# Mutations in a minibinder against a biotin carboxyl carrier protein

The starting design was a helical minibinder of 77 residues that could not be placed reliably in any one position on its target, the biotin carboxyl carrier protein subunit of acetyl-CoA carboxylase from Eubacteriales. All complexes described here were computer models, and the outcomes were predicted from them rather than measured.

Target sequence: MAIPVNSPMVGRLISINVQVGDQVKENDPVAALEAMKMEVKIYSPASGAVKEIKAAPGEVVSPDTVILTLE

Starting binder sequence: SAEARAKAFIAKYVKKLKKKIKAGKLITYKDIRKIFRDAEKKGLLPTPALQIIFGGFVAYLAALREAGLIDENDDND

Predicted starting complex, target first:
């Protein structure tokens, strides 16, 4: 059972700040995107270990885009 | 609640932006940056739930941009 971390909005992914296997806590920043010329941090919705990175820096993302998953 | 405060904050700024547009003026990226800086100072951005609410505001801003209502000239501030 995996918990998806989606982009909160349309933007361009700047960075992924975690690696597969990293332990994160709810509300930790895990990635950043650019929207409307602003950097927006993407925060984890739950605690868990990073299972899979599903998006890459430079990619256009949306609320339908899973950035990474937690287990 | 922080979510209610975020929604009220957005509604206030949407009203200000609409007033500026009705006056025949373009919205600037300086205007937008100031709004988000103010939201951050008020603690309105640090959770996934609050970011989803602000994602709706970003979608509204993107619609303004598509309608030609945002000044795309270089904002050097």

Each candidate was made from the running best, initially the starting design, and compared with it. Mutations always refer to the binder.

## 1. Q51L

Q51L ranked lower than the starting design. It replaced a polar amide in helix 3 with a hydrophobic side chain, but neither design docked reliably, so the loss could not be traced to a contact.

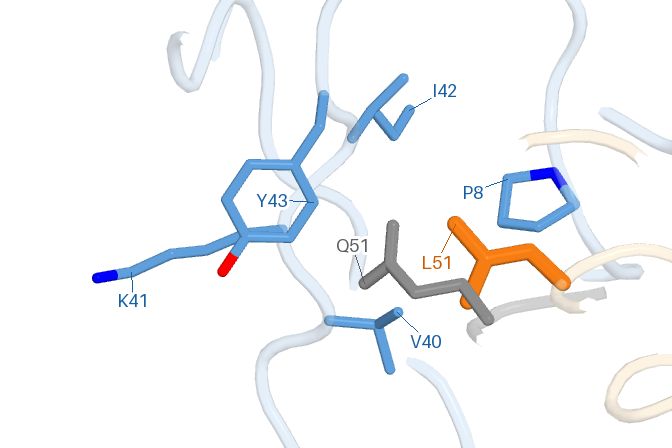
Q51L with target P8, V40, K41, I42 and Y43, showing the old side chain in gray, the new one in orange and target residues in blue. These views use one predicted model apiece and draw its polar contacts as dashes; some don't hold up in repeat predictions, and the text doesn't count them.

## 2. L45I

L45I scored about level with the starting design and was not kept. The exchange preserved the size and hydrophobicity of a loop residue, and the binder's placement remained uncertain.

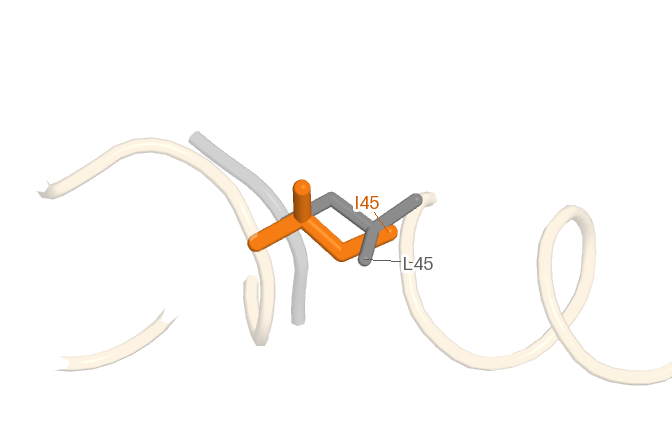
L45I, with no target residue near enough to be drawn.

## 3. Q51F

Q51F scored below the starting design. An aromatic ring at this helix 3 position left the binding mode unresolved, with no dependable contacts to explain the result.

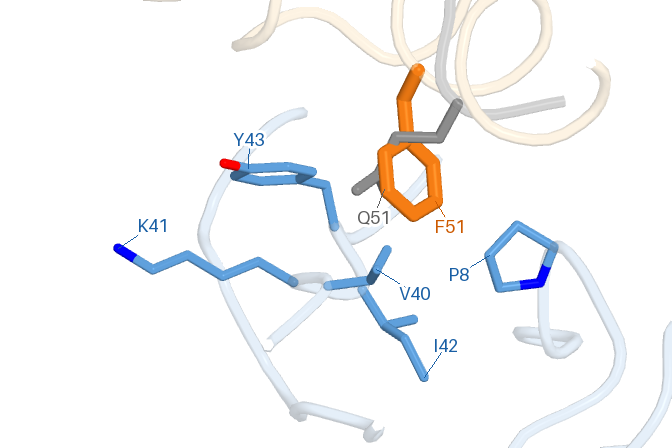
Q51F beside target P8, V40, K41, I42 and Y43.

## 4. R65F

With R65F, the candidate ranked lower. Helix 3 traded a flexible, positively charged side chain for a nonpolar ring, and the binder still had no well-defined position on the target.

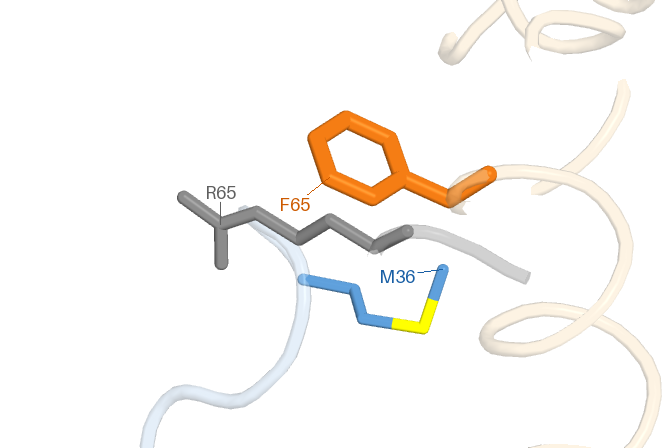
R65F shown with target M36.

## 5. Q51I

Q51I also scored below the starting design. Like leucine and phenylalanine, the β-branched isoleucine added hydrophobic surface to helix 3 without producing a reliable complex.

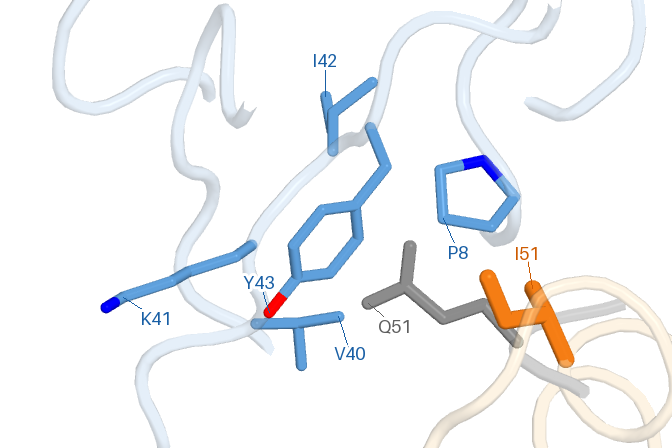
Q51I with target P8 and the stretch from V40 to Y43.

## 6. Y29P

Y29P ranked lower, leaving the starting design as the running best. Proline removed an aromatic ring from helix 2 and restricted the backbone, but without a settled interface it was unclear whether either change was responsible.

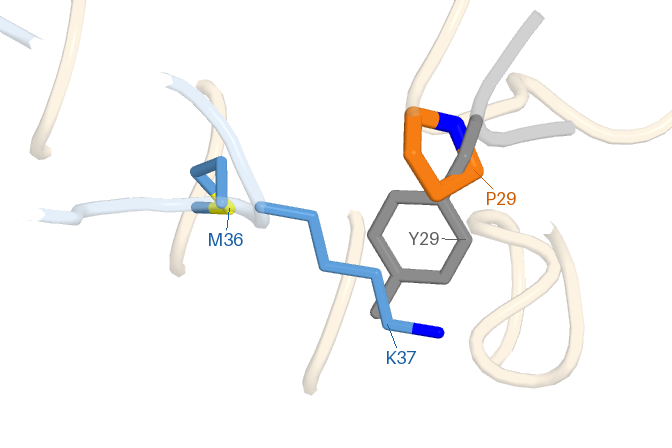
Y29P next to target M36 and K37.

## 7. F9L/A62L

F9L/A62L ranked higher and became the running best. The binder now had a defined placement, in which L62 on helix 3 rested against target V10 and M36. L9, in helix 1, made no consistent contact with the target.

Leucine reaches farther than alanine and suits the nonpolar side chains of valine and methionine, so L62 plausibly supplied an anchor. F9L might instead have helped through the binder's own packing. The mutations were not tested separately, and both were carried forward.

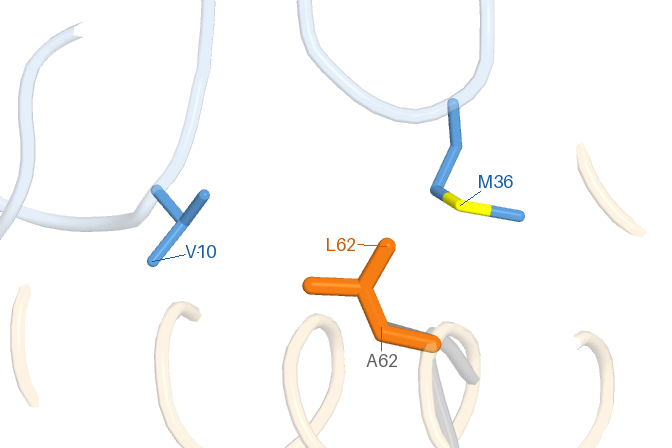
A62L with target V10 and M36.

## 8. P46K

P46K scored far above the running best and was kept. The loop proline had grazed target N27 and Y43, and the lysine only brushed Y43. The clearer changes lay elsewhere, as binder F36 came to lie against target M36 and binder P48 against target Y43.

The gain therefore appeared to be indirect. Releasing proline's backbone constraint may have let the loop and its flanking helices fit the target better.

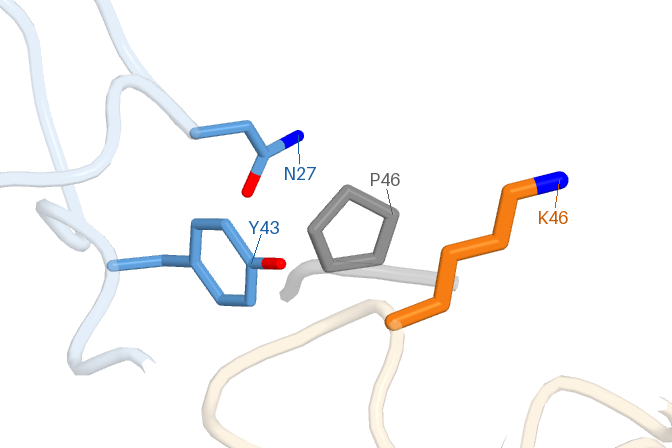
P46K alongside target N27 and Y43.

## 9. A6V/Y29R

A6V/Y29R ranked lower and was dropped. Position 6, in helix 1, had no persistent target contact as either alanine or valine. In helix 2, Y29 had packed against target M36 and K37. Arginine retained the K37 contact but exchanged the packing on M36 for a hydrogen bond to its backbone.

That bond may have been poor compensation for an aromatic ring against methionine, although a cost from valine, which favors helices less than alanine does, could not be excluded.

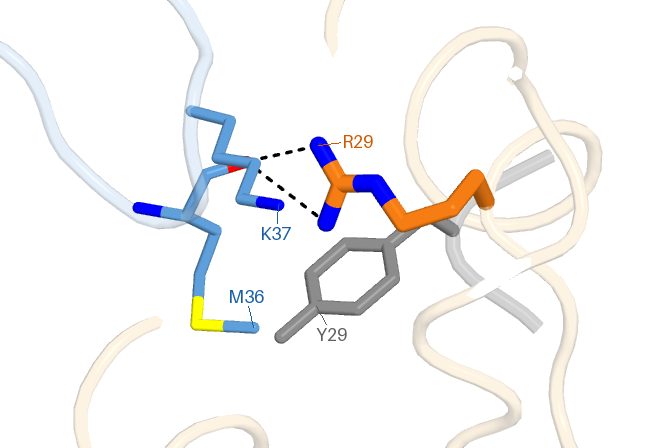
Y29R with target M36 and K37.

## 10. Q51L

Q51L scored above the running best and was carried forward. Glutamine had contacted target P8 and Y43 and formed a hydrogen bond to the backbone of target K41. Leucine gave up the bond while remaining against both rings.

A nonpolar side chain probably suited this surface better, since burying an amide carries a desolvation cost that a hydrogen bond may not repay. The same mutation had ranked lower in candidate 1, which suggested that its value depended on the interface established by the intervening mutations.

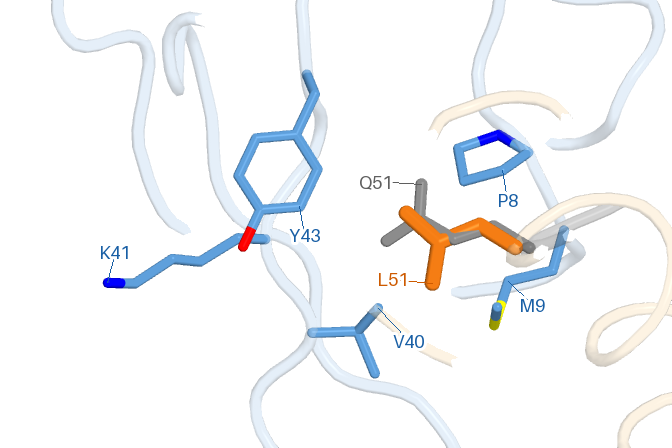
Q51L among target P8, M9, V40, K41 and Y43.

## 11. L51W

L51W ranked far lower. Where leucine had fitted against target P8 and Y43, tryptophan left the binder without a reliable placement. The indole was probably too large for the available space, so hydrophobicity alone did not seem sufficient here.

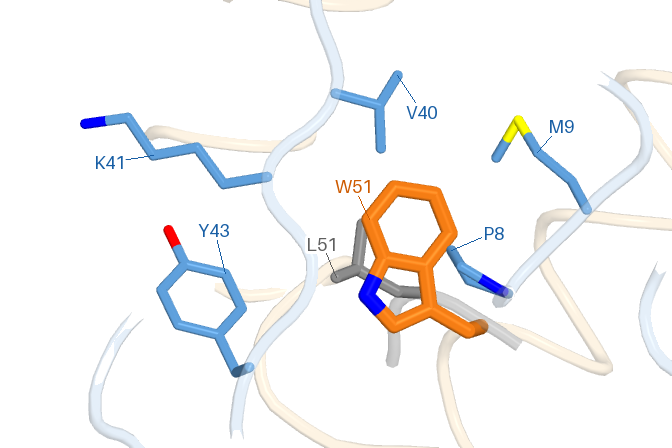
L51W with target P8, M9, V40, K41 and Y43.

## 12. L45K

The L45K candidate scored far below the running best. The loop leucine had made only marginal contact with target Y43, and lysine lightly touched both Y43 and target E39. Meanwhile, target V40 lost its contact with binder F36 and gained one with binder L51.

These shifts did not clearly account for so large a loss. L45 may have supported the binder's local structure through hydrophobic packing, a role consistent with the neutral result for isoleucine in the starting design.

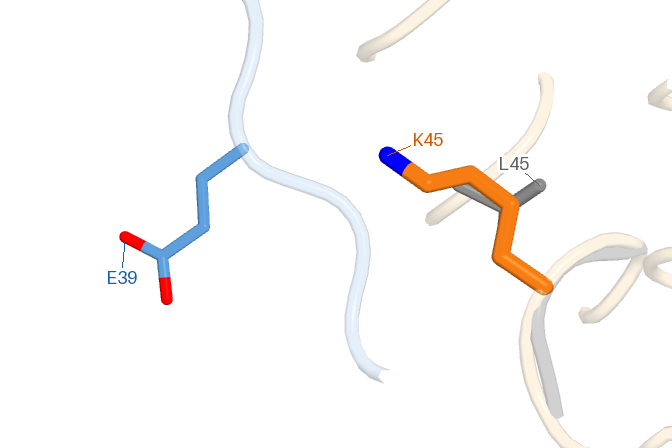
L45K near target E39.

## 13. F36W

F36W ranked far lower. From helix 2, phenylalanine had packed against a hydrophobic patch formed by target M36, M38 and V40. With tryptophan, the complex was no longer well defined, suggesting that the larger ring system disrupted a close fit.

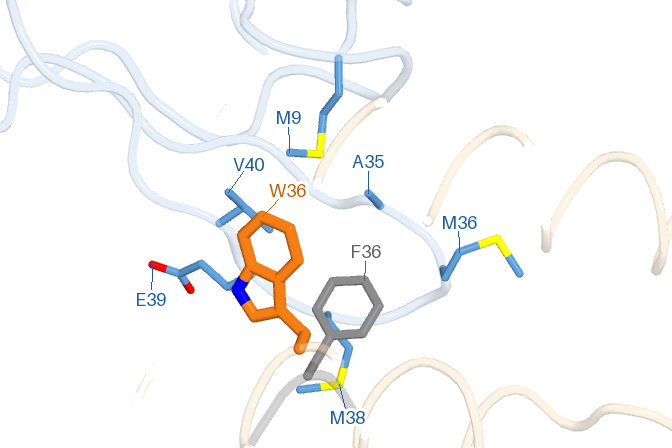
F36W laid onto the earlier design's pose, with target M9, A35, M36, M38, E39 and V40.

## 14. I52R

I52R left the ranking essentially unchanged and was not adopted. Isoleucine in helix 3 had sat against target P8, whereas arginine only skimmed it. Tolerance of both a charge and looser packing suggested that position 52 was peripheral, with room for a long side chain to reach solvent.

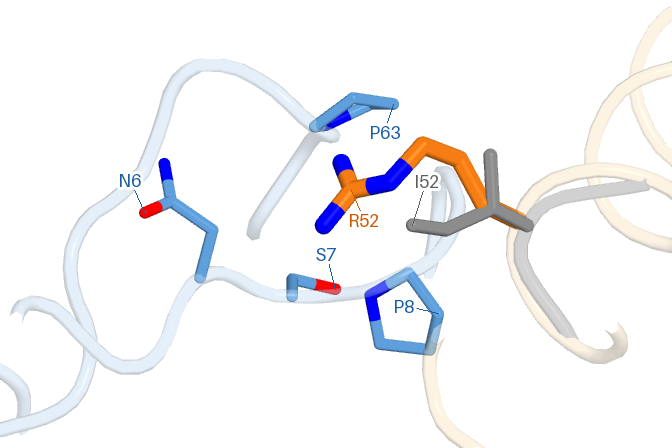
I52R with target N6, S7, P8 and P63.

## 15. P48Y

P48Y ranked higher and became the running best. Proline, at the beginning of helix 3, had contacted target Y43 and P45. Tyrosine preserved those contacts, extended the packing to target N6 and P8, and formed a hydrogen bond to the N6 backbone. Binder L51 also gained a contact with target M9.

Tyrosine probably suited this site because its ring could cover proline and aromatic surfaces while its hydroxyl could reach a polar backbone group. The contributions of packing and hydrogen bonding were not separated.

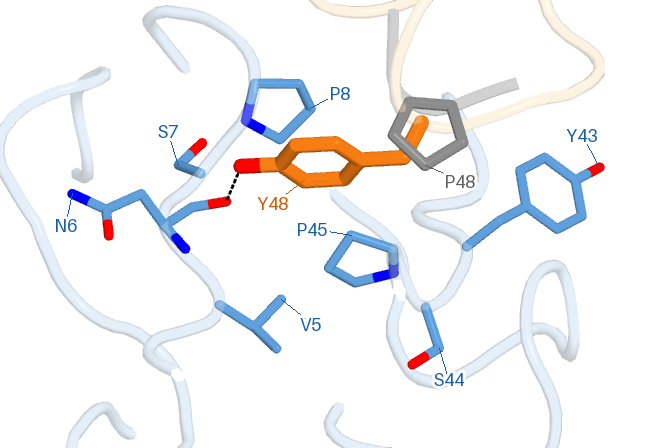
P48Y with the target stretches V5 to P8 and Y43 to P45.

## 16. I52L/G55W

I52L/G55W scored far below the running best. Before these helix 3 mutations, I52 had packed against target P8, and G55 had made glancing contact with target P8 and M9. Afterward, the binder could not be positioned with confidence.

G55W was the likelier cause, because glycine allows a close approach that tryptophan could block, and position 52 had already tolerated arginine. No candidate isolated it, however.

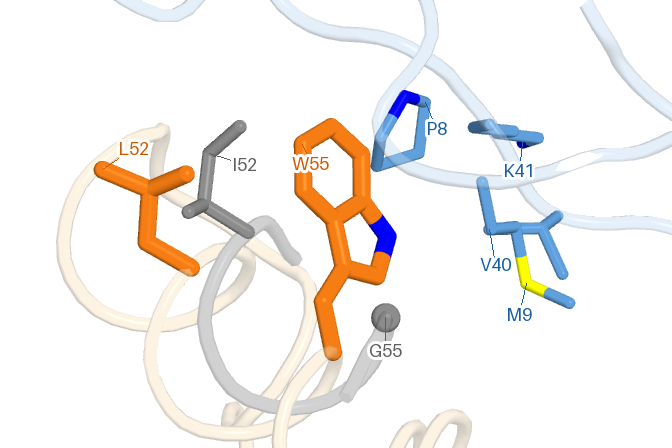
I52L/G55W with target P8, M9, V40 and K41.

## 17. L62E/R65L

L62E/R65L ranked about level with the running best, which was retained. In helix 3, E62 lay against target V10 and M36 as leucine had, while L65 lost the faint contact that arginine had made with target M36.

The methylene groups of glutamate may have supplied enough nonpolar surface while its charge stayed exposed. Opposing effects of the two mutations could also have cancelled.

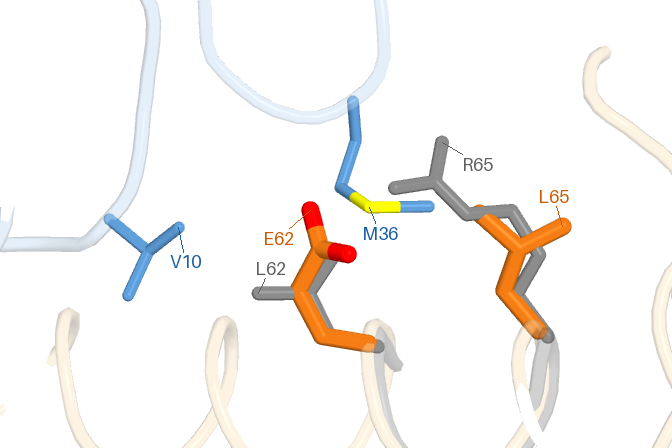
L62E/R65L beside target V10 and M36.

## The final design

The overall best was candidate 15, which carried F9L/P46K/P48Y/Q51L/A62L. It ranked far higher than the starting design and had a confidently predicted interface.

Final binder sequence: SAEARAKALIAKYVKKLKKKIKAGKLITYKDIRKIFRDAEKKGLLKTYALLIIFGGFVAYLLALREAGLIDENDDND

Helix 2 covered the target's methionine-bearing loop and adjoining strand, with binder Y29 on target M36 and K37, I32 on M36, R33 on M38, and F36 on M38 and V40. In the binder's connecting loop, T47 met target N27.

Along helix 3, binder Y48 spanned target N6, P8, Y43 and P45, and L51 lay against target P8, M9 and Y43. Binder I52 contacted target P8 and V58 contacted target M9. Farther along, binder L61 and L62 converged on target M36, with L62 also reaching target V10.

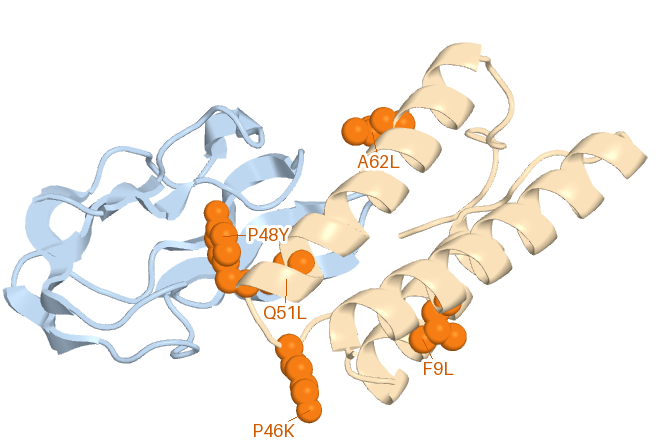
The whole final complex, with the target in pale blue, the binder in pale orange and the side chains that differ from the start as orange spheres.

## What the predictions favored

The predictions favored a largely hydrophobic binder face covering two target regions, one around P8 and Y43 and the other around V10, M36, M38 and V40. The first was best served by tyrosine at binder position 48, combining ring packing with a hydrogen bond to the target backbone, and by a medium-sized aliphatic leucine at 51 once the binder was seated. The second suited phenylalanine at binder position 36 and, less certainly, an aromatic ring at 29 and a side chain longer than alanine at 62. Position 52 was more permissive.

In the binder's loop, the models preferred lysine to proline at 46 and leucine to lysine at 45, although neither position made much direct contact. The changes to avoid were a positive charge at 45 and excess bulk within the interface, namely tryptophan at 36 or 51 and probably at 55.